# Antibody side chains at a strand-and-loop site on a Bacteroidota protein

A surface made mostly of small and polar residues gives an antibody little to grip. Its few greasy side chains must be covered, and its polar groups need partners to replace the water they lose. The site studied here, on a carboxypeptidase regulatory-like domain-containing protein from Bacteroidota, poses this problem across several strands and adjoining loops.

The target sequence is: MKKLVLLFVTAGILSQACERDLAFETLSITAPALEVQIEGVAQGTEYPKIDGATVEVLNSAGQSLATATTDAKGRVLFTGEQLKEKGVFTVMAQKDALSGEGTTPYLLLNDGVTLFTLTIQ

The starting antibody Fv is: VH: QVQLQQSGAELVRPGTSVKMSCKAAGYNFAKRELGWIKQRPGHGLEWIGDILAAENIINYNEKFKVKATLTADTSSVTAYMQLSSLTSEDSAIYYCTRIQFKSFAYWGQGTLVTVSA VL: DIVMTQSPSSLAMSVGQKVTLSCKSSQSLLDEDSKLNVLAWYQQKPGQSPKMLVYFASARGSGVPDRFIGSGSGTDFTLTISSVQAEDLADYFCQQSFSTPYTFGAGTKLELK

Backbone model:
Amino acid sequence: MKKLVLLFVTAGILSQACERDLAFETLSITAPALEVQIEGVAQGTEYPKIDGATVEVLNSAGQSLATATTDAKGRVLFTGEQLKEKGVFTVMAQKDALSGEGTTPYLLLNDGVTLFTLTIQ
Amino acid sequence: QVQLQQSGAELVRPGTSVKMSCKAAGYNFAKRELGWIKQRPGHGLEWIGDILAAENIINYNEKFKVKATLTADTSSVTAYMQLSSLTSEDSAIYYCTRIQFKSFAYWGQGTLVTVSA
Amino acid sequence: DIVMTQSPSSLAMSVGQKVTLSCKSSQSLLDEDSKLNVLAWYQQKPGQSPKMLVYFASARGSGVPDRFIGSGSGTDFTLTISSVQAEDLADYFCQQSFSTPYTFGAGTKLELK
């Protein structure tokens, strides 16, 4: 996690010595809740996995909650903390001229990771 | 296709108000942010504010919070901006824009407002 | 407010030349959670509304030709046109959405010789 790596770097000599007012913070590691798979239109029986697509997750009101870029396998993970509250979410994605959007099923955010596949075209 | 069609040019007198419209098509208007941008010749581009109609969530640039009023009507799929107490500083082209990926992804054609005594 | 400084203010180039436009912000535009720089580039041709070319510093907008390349991070950003075409005559603006109020640079005018 990004926050854990930063703490290790800044507290290098004695991690147990960072008790001062510096960073007695609860490190919040929220489990993944939504994995988004971005695919292109089928080419025969294969669906291309889209590397480097921009993905945005909106709540039911349309407010932006999180944004990320897909990896080489066309996937990105979002945590329950990023999604805030249980419910349904809109997933939007774009890579160059390809785009798409869809709505997730109802997510509880504490019930493991839901895989949501979105085709862009 | 995302389309934003703005109302026609306005020639108005100082001290009055003007209300312009932006009719949207091709996307979920109620649940996507719609922004407004001012362009004066020689003064560049300025963000005025944006509106998310579904929950009536409105964000204003503090500079424009008294000048501009943003509204939206989901039944007519139209956003509105009213400018009050007009001065010559309000003479500009005003654009509506659909916000996506925290950027102004699609733009209307602009509404020219000319404030003349 | 985040100040966006563009250079040069104007530039004259020949068709086929490489053009590099600079945009500097008064503070970092890097969002630590997403690791994306919240910066966009727009093209405005004479008499037209702006058109988005790039968002998140390096992602090309829909229908934008490959010759438009956004790069940079933190406070320093560039838009490169790898081989300028006649239709690229326009004003180019950078813009940040990292924090309100969202702000634009003053623009760079690209002219063809």
């Amino acid at each position: 996690m990004k926050k854990l790596v930063l703490l290790f770097v800044t507290a290098g000599i004695l991690s147990q010595a960072c008790e001062r007012d510096l960073a007695f913070e609860t490190l919040s590691i929220t489990a993944p809740a939504l994995e988004v798979q971005i695919e292109g239109v089928a080419q025969g029986t294969e669906y291309p996995k889209i590397d480097g697509a921009t993905v945005e997750v909106l709540n039911s009101a349309g407010q932006s909650l999180a944004t990320a870029t897909t990896d080489a396998k066309g996937r990105v993970l979002f945590t329950g903390e990023q999604l805030k509250e249980k419910g349904v979410f809109t997933v939007m994605a774009q890579k160059d001229a390809l785009s798409g959007e869809g709505t997730t099923p109802y997510l509880l955010l504490n019930d493991g990771v839901t895989l949501f596949t979105l085709t862009i075209q | 296709q995302v389309q934003l069609q703005q109302s026609g040019a306005e020639l108005v007198r100082p001290g009055t108000s003007v209300k312009m419209s932006c009719k949207a098509a091709g996307y979920n208007f109620a649940k996507r942010e719609l922004g407004w941008i001012k362009q004066r010749p020689g003064h560049g581009l300025e963000w005025i504010g944006d509106i998310l109609a579904a929950e009536n969530i409105i964000n204003y640039n503090e500079k424009f919070k008294v000048k501009a009023t943003l509204t939206a009507d989901t039944s007519s799929v139209t956003a509105y901006m009213q400018l009050s107490s007009l001065t010559s500083e309000d003479s500009a082209i005003y654009y509506c824009t659909r916000i996506q990926f925290k950027s102004f992804a699609y733009w209307g054609q602009g509404t020219l407002v000319t404030v003349s005594a | 407010d985040i100040v966006m400084t563009q250079s040069p203010s104007s530039l004259a180039m020949s068709v086929g030349q490489k053009v590099t436009l600079s945009c500097k912000s008064s503070q970092s535009l890097l969002d630590e959670d997403s690791k994306l720089n919240v910066l966009a580039w727009y093209q405005q041709k004479p008499g037209q509304s702006p058109k988005m070319l790039v968002y998140f510093a390096s992602a090309r907008g829909s229908g934008v030709p490959d010759r438009f390349i956004g790069s940079g991070s933190g406070t320093d950003f560039t838009l490169t046109i790898s081989s300028v075409q006649a239709e690229d005559l326009a004003d180019y603006f950078c813009q940040q959405s990292f924090s309100t109020p969202y702000t634009f640079g003053a623009g760079t005018k690209l002219e063809l010789k």

Nothing was tested at the bench; all structures and changes in binding come from a model. Numbering runs sequentially along each chain and follows no antibody scheme. Antibody residues are marked heavy or light, and each mutant is compared with the incumbent, the best design at that point.

## CDR-H2, CDR-H3 and the light framework

The first swap is heavy Ile57 to Leu, and predicted affinity falls steeply. In CDR-H2, isoleucine rests against target Gln63, whereas the leucine mutant cannot be placed on the target with confidence. The two residues are isomers, so the position of the branch may matter, though the original contact does not explain so large a loss.

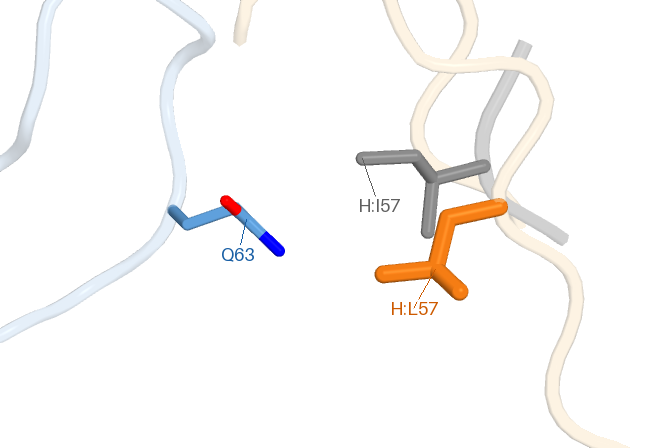
Heavy Ile57 to Leu beside target Gln63, with the old side chain gray, the new one orange and target residues blue. Only one of the repeated predictions is pictured each time, with dashes for its possible hydrogen bonds; the discussion ignores those that don't recur across predictions.

Heavy Phe101 to Met, in CDR-H3, is favored by the calculation. Phenylalanine lies against target Thr54, Glu56, Ala93 and Gln94, and its backbone hydrogen-bonds to Glu56. Methionine keeps all of this and also reaches target Val55 and Met92, plausibly because a flexible chain follows the strand surface more closely than a rigid ring. Elsewhere, light Leu36 gains contact with target Ala68, and light Tyr55 forms a hydrogen bond to target Gln94. This mutant becomes the incumbent.

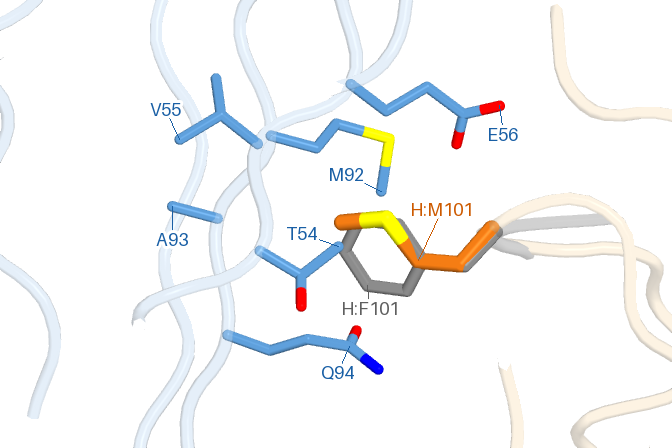
Heavy Phe101 to Met with target Thr54, Val55, Glu56, Met92, Ala93 and Gln94.

With light Tyr55 to Phe, a framework swap, the ranking is essentially unchanged. The ring still covers target Thr54 and Gln94, but the hydrogen bond to Gln94 goes with the hydroxyl, and heavy Met101 also loses touch with that residue. The bond seems to add little, perhaps because water serves equally well as a partner. Tyrosine stays.

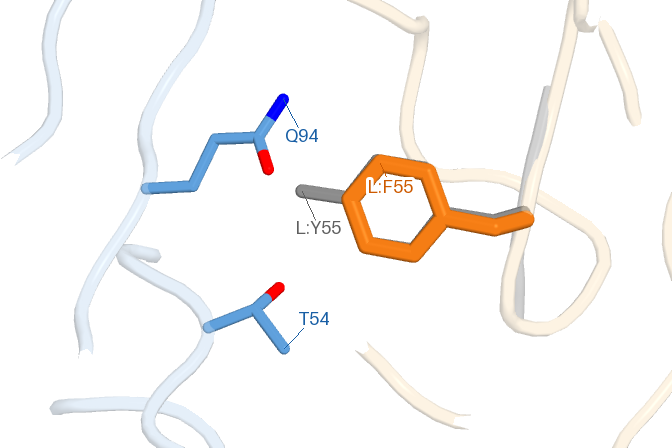
Light Tyr55 to Phe with target Thr54 and Gln94.

## The light-chain loops around target Thr67

Light Leu36 to Thr ranks far worse. Leucine extends from CDR-L1 onto target Thr67 and Ala68; with threonine, the model finds no reliable binding arrangement. A shorter, more polar side chain probably cannot cover the methyl groups of this patch.

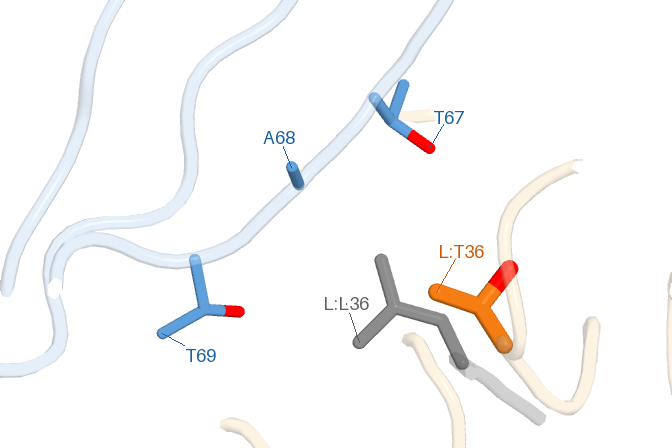
Light Leu36 to Thr with target Thr67, Ala68 and Thr69.

In CDR-L2, light Phe56 to Trp is strongly disfavored by the calculation. Phenylalanine sits against target Thr54 and Thr67, and the tryptophan mutant yields no dependable complex. The larger indole may not fit the space beside these threonines.

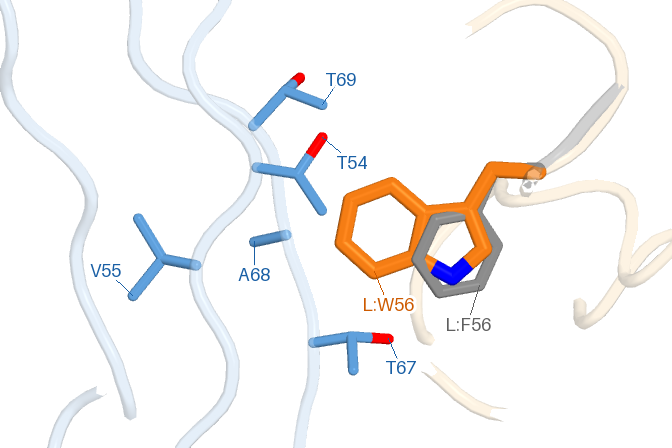
Light Phe56 to Trp, laid onto the earlier design's pose, with target Thr54, Val55, Thr67, Ala68 and Thr69.

Light Phe56 to Asp is likewise much inferior by the score. Its placement is also uncertain, and a small carboxylate would be a poor substitute for a ring lying on threonines. Together, these swaps suggest that the position needs a nonpolar side chain of about phenylalanine's size. The incumbent keeps Phe56.

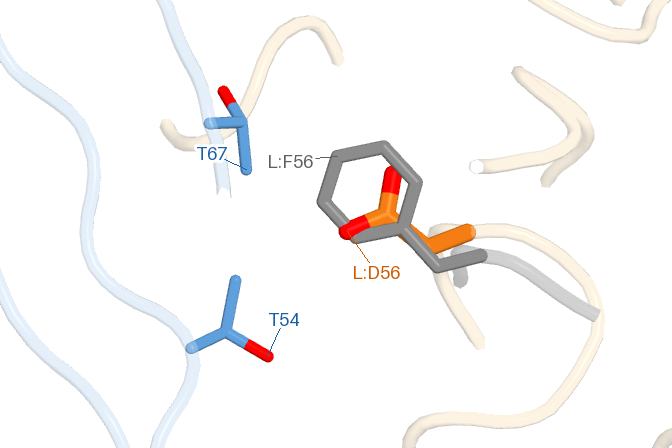
Light Phe56 to Asp with target Thr54 and Thr67.

## The target's Gly62 loop and the light-chain rim

When heavy Leu52 changes to Ile, predicted affinity rises, and the swap is carried forward. Both residues lie against target Gly62 and Gln63, so the contacts do not account for the gain. Branching nearer the backbone might steady CDR-H2 or improve its fit to this loop.

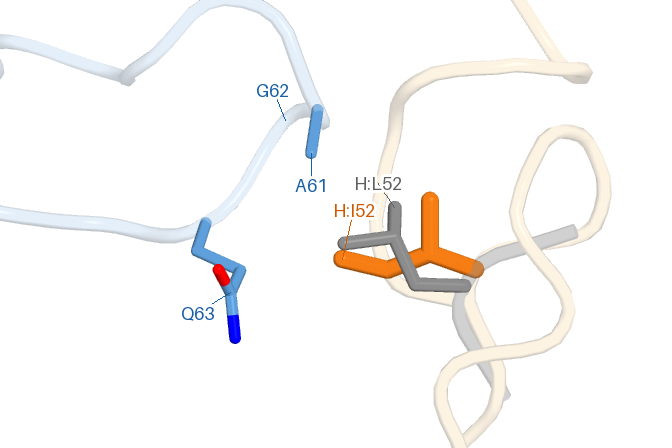
Heavy Leu52 to Ile with target Ala61, Gly62 and Gln63.

Light Ser34 to Lys, in CDR-L1, ranks much worse. Serine only grazes target Thr67, yet the lysine mutant has no well-defined position on the target. A long, charged chain may be hard to accommodate here, even though the original residue makes little contact.

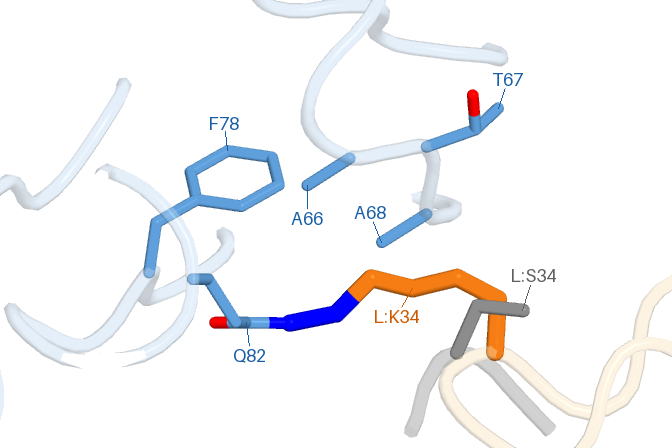
Light Ser34 to Lys with target Ala66, Thr67, Ala68, Phe78 and Gln82.

For light Ala59 to Tyr, predicted affinity falls sharply. This CDR-L2 alanine just brushes target Thr54, and with tyrosine the model no longer settles on a complex. Crowding by the ring is a likely cause, since a faint contact need not mean there is room to grow.

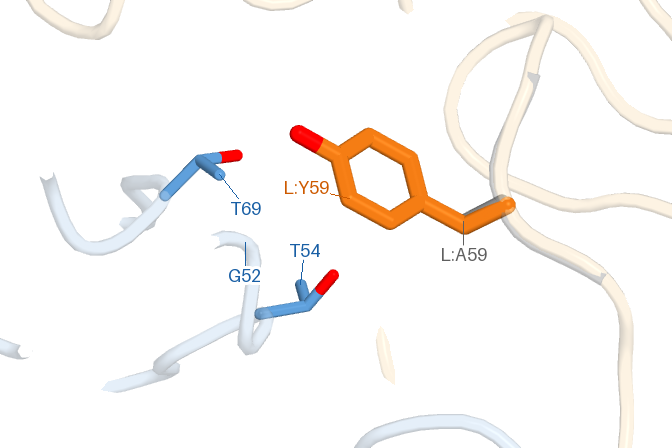
Light Ala59 to Tyr, laid onto the earlier design's pose, with target Gly52, Thr54 and Thr69.

The score is about level for light Asp33 to Ser. Either residue makes only glancing contact from CDR-L1 with Gln82, in a target helix. The negative charge appears to matter little at this edge, and the swap is not retained.

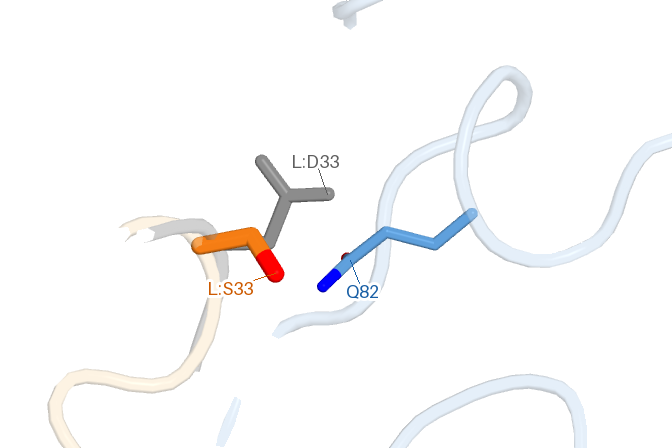
Light Asp33 to Ser beside target Gln82.

## CDR-H3, CDR-H1 and the light-chain segment facing target Gln94 and Asp96

Heavy Met101 to Leu is heavily disfavored by the calculation. Methionine spans target Thr54 to Glu56 and Met92 to Gln94, while leucine gives no trustworthy pose. Hydrophobicity alone is evidently insufficient. Methionine and the original phenylalanine both reach farther than leucine, whose short, forked end may sit badly across these strands.

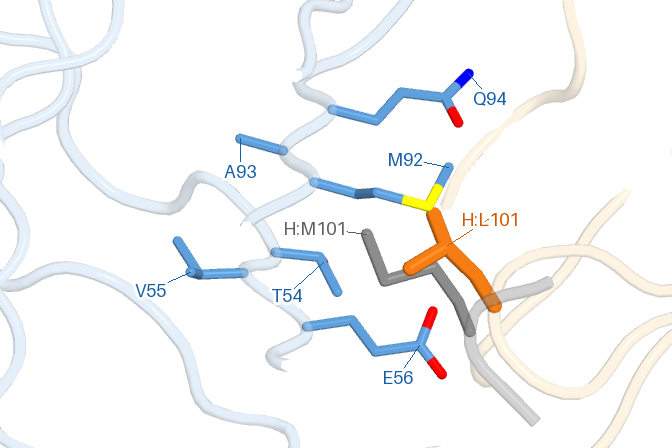
Heavy Met101 to Leu with target Thr54, Val55, Glu56, Met92, Ala93 and Gln94.

Light Gly61 to Pro, in CDR-L2, ranks worse. Glycine lightly touches target Asp96, whereas proline has no lasting contact, although neighboring light Ser62 now meets target Ala97. Proline restricts the backbone and may reshape this segment at a cost that the new contact does not repay.

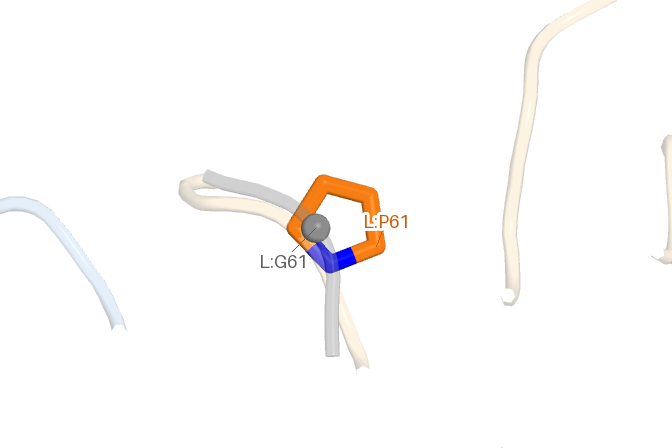
Light Gly61 to Pro, with no target residue close enough to be drawn.

Heavy Glu33 to Thr is far superior by the score and becomes the incumbent. The CDR-H1 glutamate has no consistent target contact, and threonine only skims target Gly62, so direct contact explains little of the gain. One possibility is that the swap removes a poorly solvated negative charge near the interface; another is that the smaller residue lets neighboring loops settle.

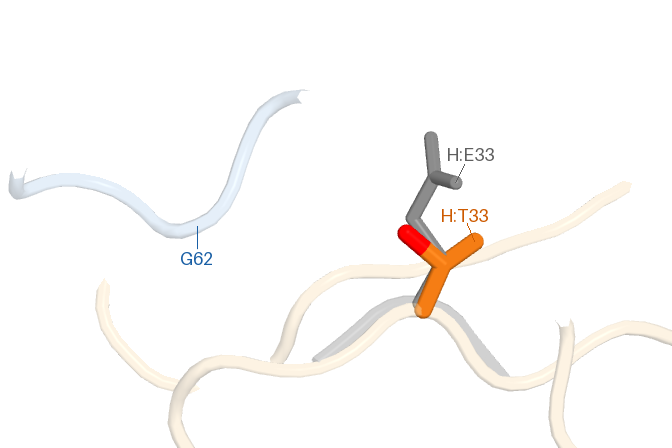
Heavy Glu33 to Thr beside target Gly62.

Light Tyr55 to His leaves predicted affinity about where it was. In the current incumbent, tyrosine lies against and hydrogen-bonds to both target Thr54 and Gln94. Histidine keeps only the interactions with Thr54, and heavy Gln100 and Met101 lose their hydrogen bond and packing with Gln94, respectively. As with phenylalanine, a ring against Thr54 seems to suffice. Tyrosine is again kept.

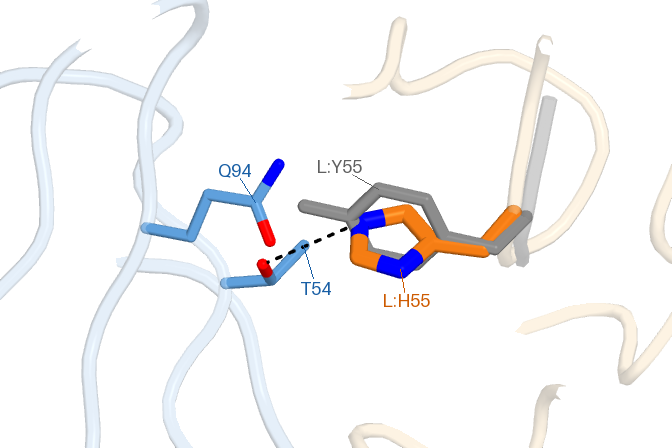
Light Tyr55 to His with target Thr54 and Gln94.

Reversing a CDR-L2 charge, light Arg60 to Asp, makes no clear difference to the ranking. Arginine forms a salt bridge with target Asp96 in the starting design but is only marginally in contact by this stage. Aspartate puts a like charge near Asp96 without evident penalty, perhaps because water screens the pair. The swap is not adopted.

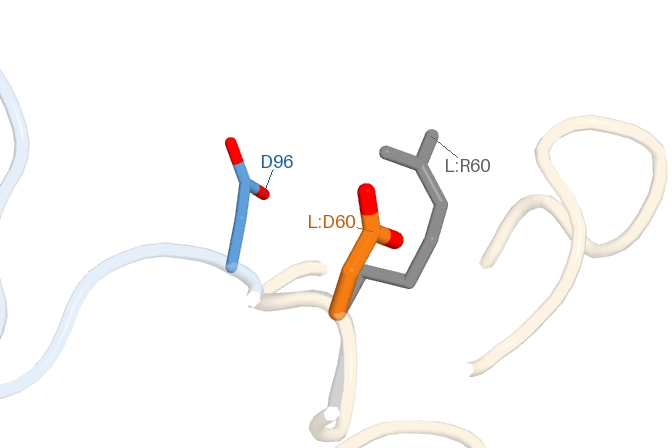
Light Arg60 to Asp beside target Asp96.

## The resulting interface

The best design carries heavy Glu33 to Thr, heavy Leu52 to Ile and heavy Phe101 to Met, with the light chain unchanged. It ranks far better than the start, and its interface is modelled with confidence.

Its sequence is: VH: QVQLQQSGAELVRPGTSVKMSCKAAGYNFAKRTLGWIKQRPGHGLEWIGDIIAAENIINYNEKFKVKATLTADTSSVTAYMQLSSLTSEDSAIYYCTRIQMKSFAYWGQGTLVTVSA VL: DIVMTQSPSSLAMSVGQKVTLSCKSSQSLLDEDSKLNVLAWYQQKPGQSPKMLVYFASARGSGVPDRFIGSGSGTDFTLTISSVQAEDLADYFCQQSFSTPYTFGAGTKLELK

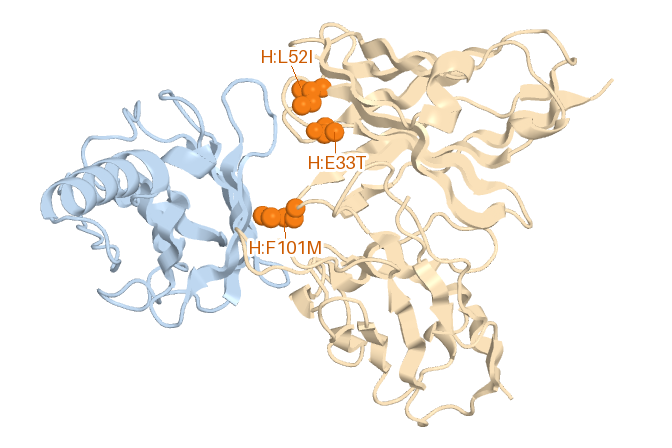
The whole final complex, with the target pale blue, the antibody pale orange and side chains that differ from the start as orange spheres.

## What the target asks of a binder

The predictions favor closely fitted nonpolar side chains. At heavy 101, long, flexible methionine is preferred across the strands bearing target Thr54 and Met92, with a backbone hydrogen bond to target Glu56. Isoleucine is favored over leucine at heavy 52 and 57, against the target's Gly62–Gln63 loop, and threonine over glutamate at heavy 33. Light Leu36 and Phe56 cover the patch around target Thr67, while light 55 accepts each of the rings tried.

Other heavy-chain contacts are present from start to finish but were not varied. Heavy Lys31 hydrogen-bonds to the backbone of target Ser60, heavy Arg32 pairs with target Glu101 and lies on Leu58 and Met92, heavy Glu55 meets target Ala61, and heavy Gln100 rests on target Met92.

The calculations argue against leucine at heavy 101, threonine at light 36, a larger ring or an acid at light 56, bulky residues at light 34 and 59, and proline at light 61. They are largely indifferent to the charge changes tried at light 33 and 60, and to hydrogen bonds with target Gln94. Overall, they favor matching side-chain shape to the strands and loop over preserving peripheral polar contacts.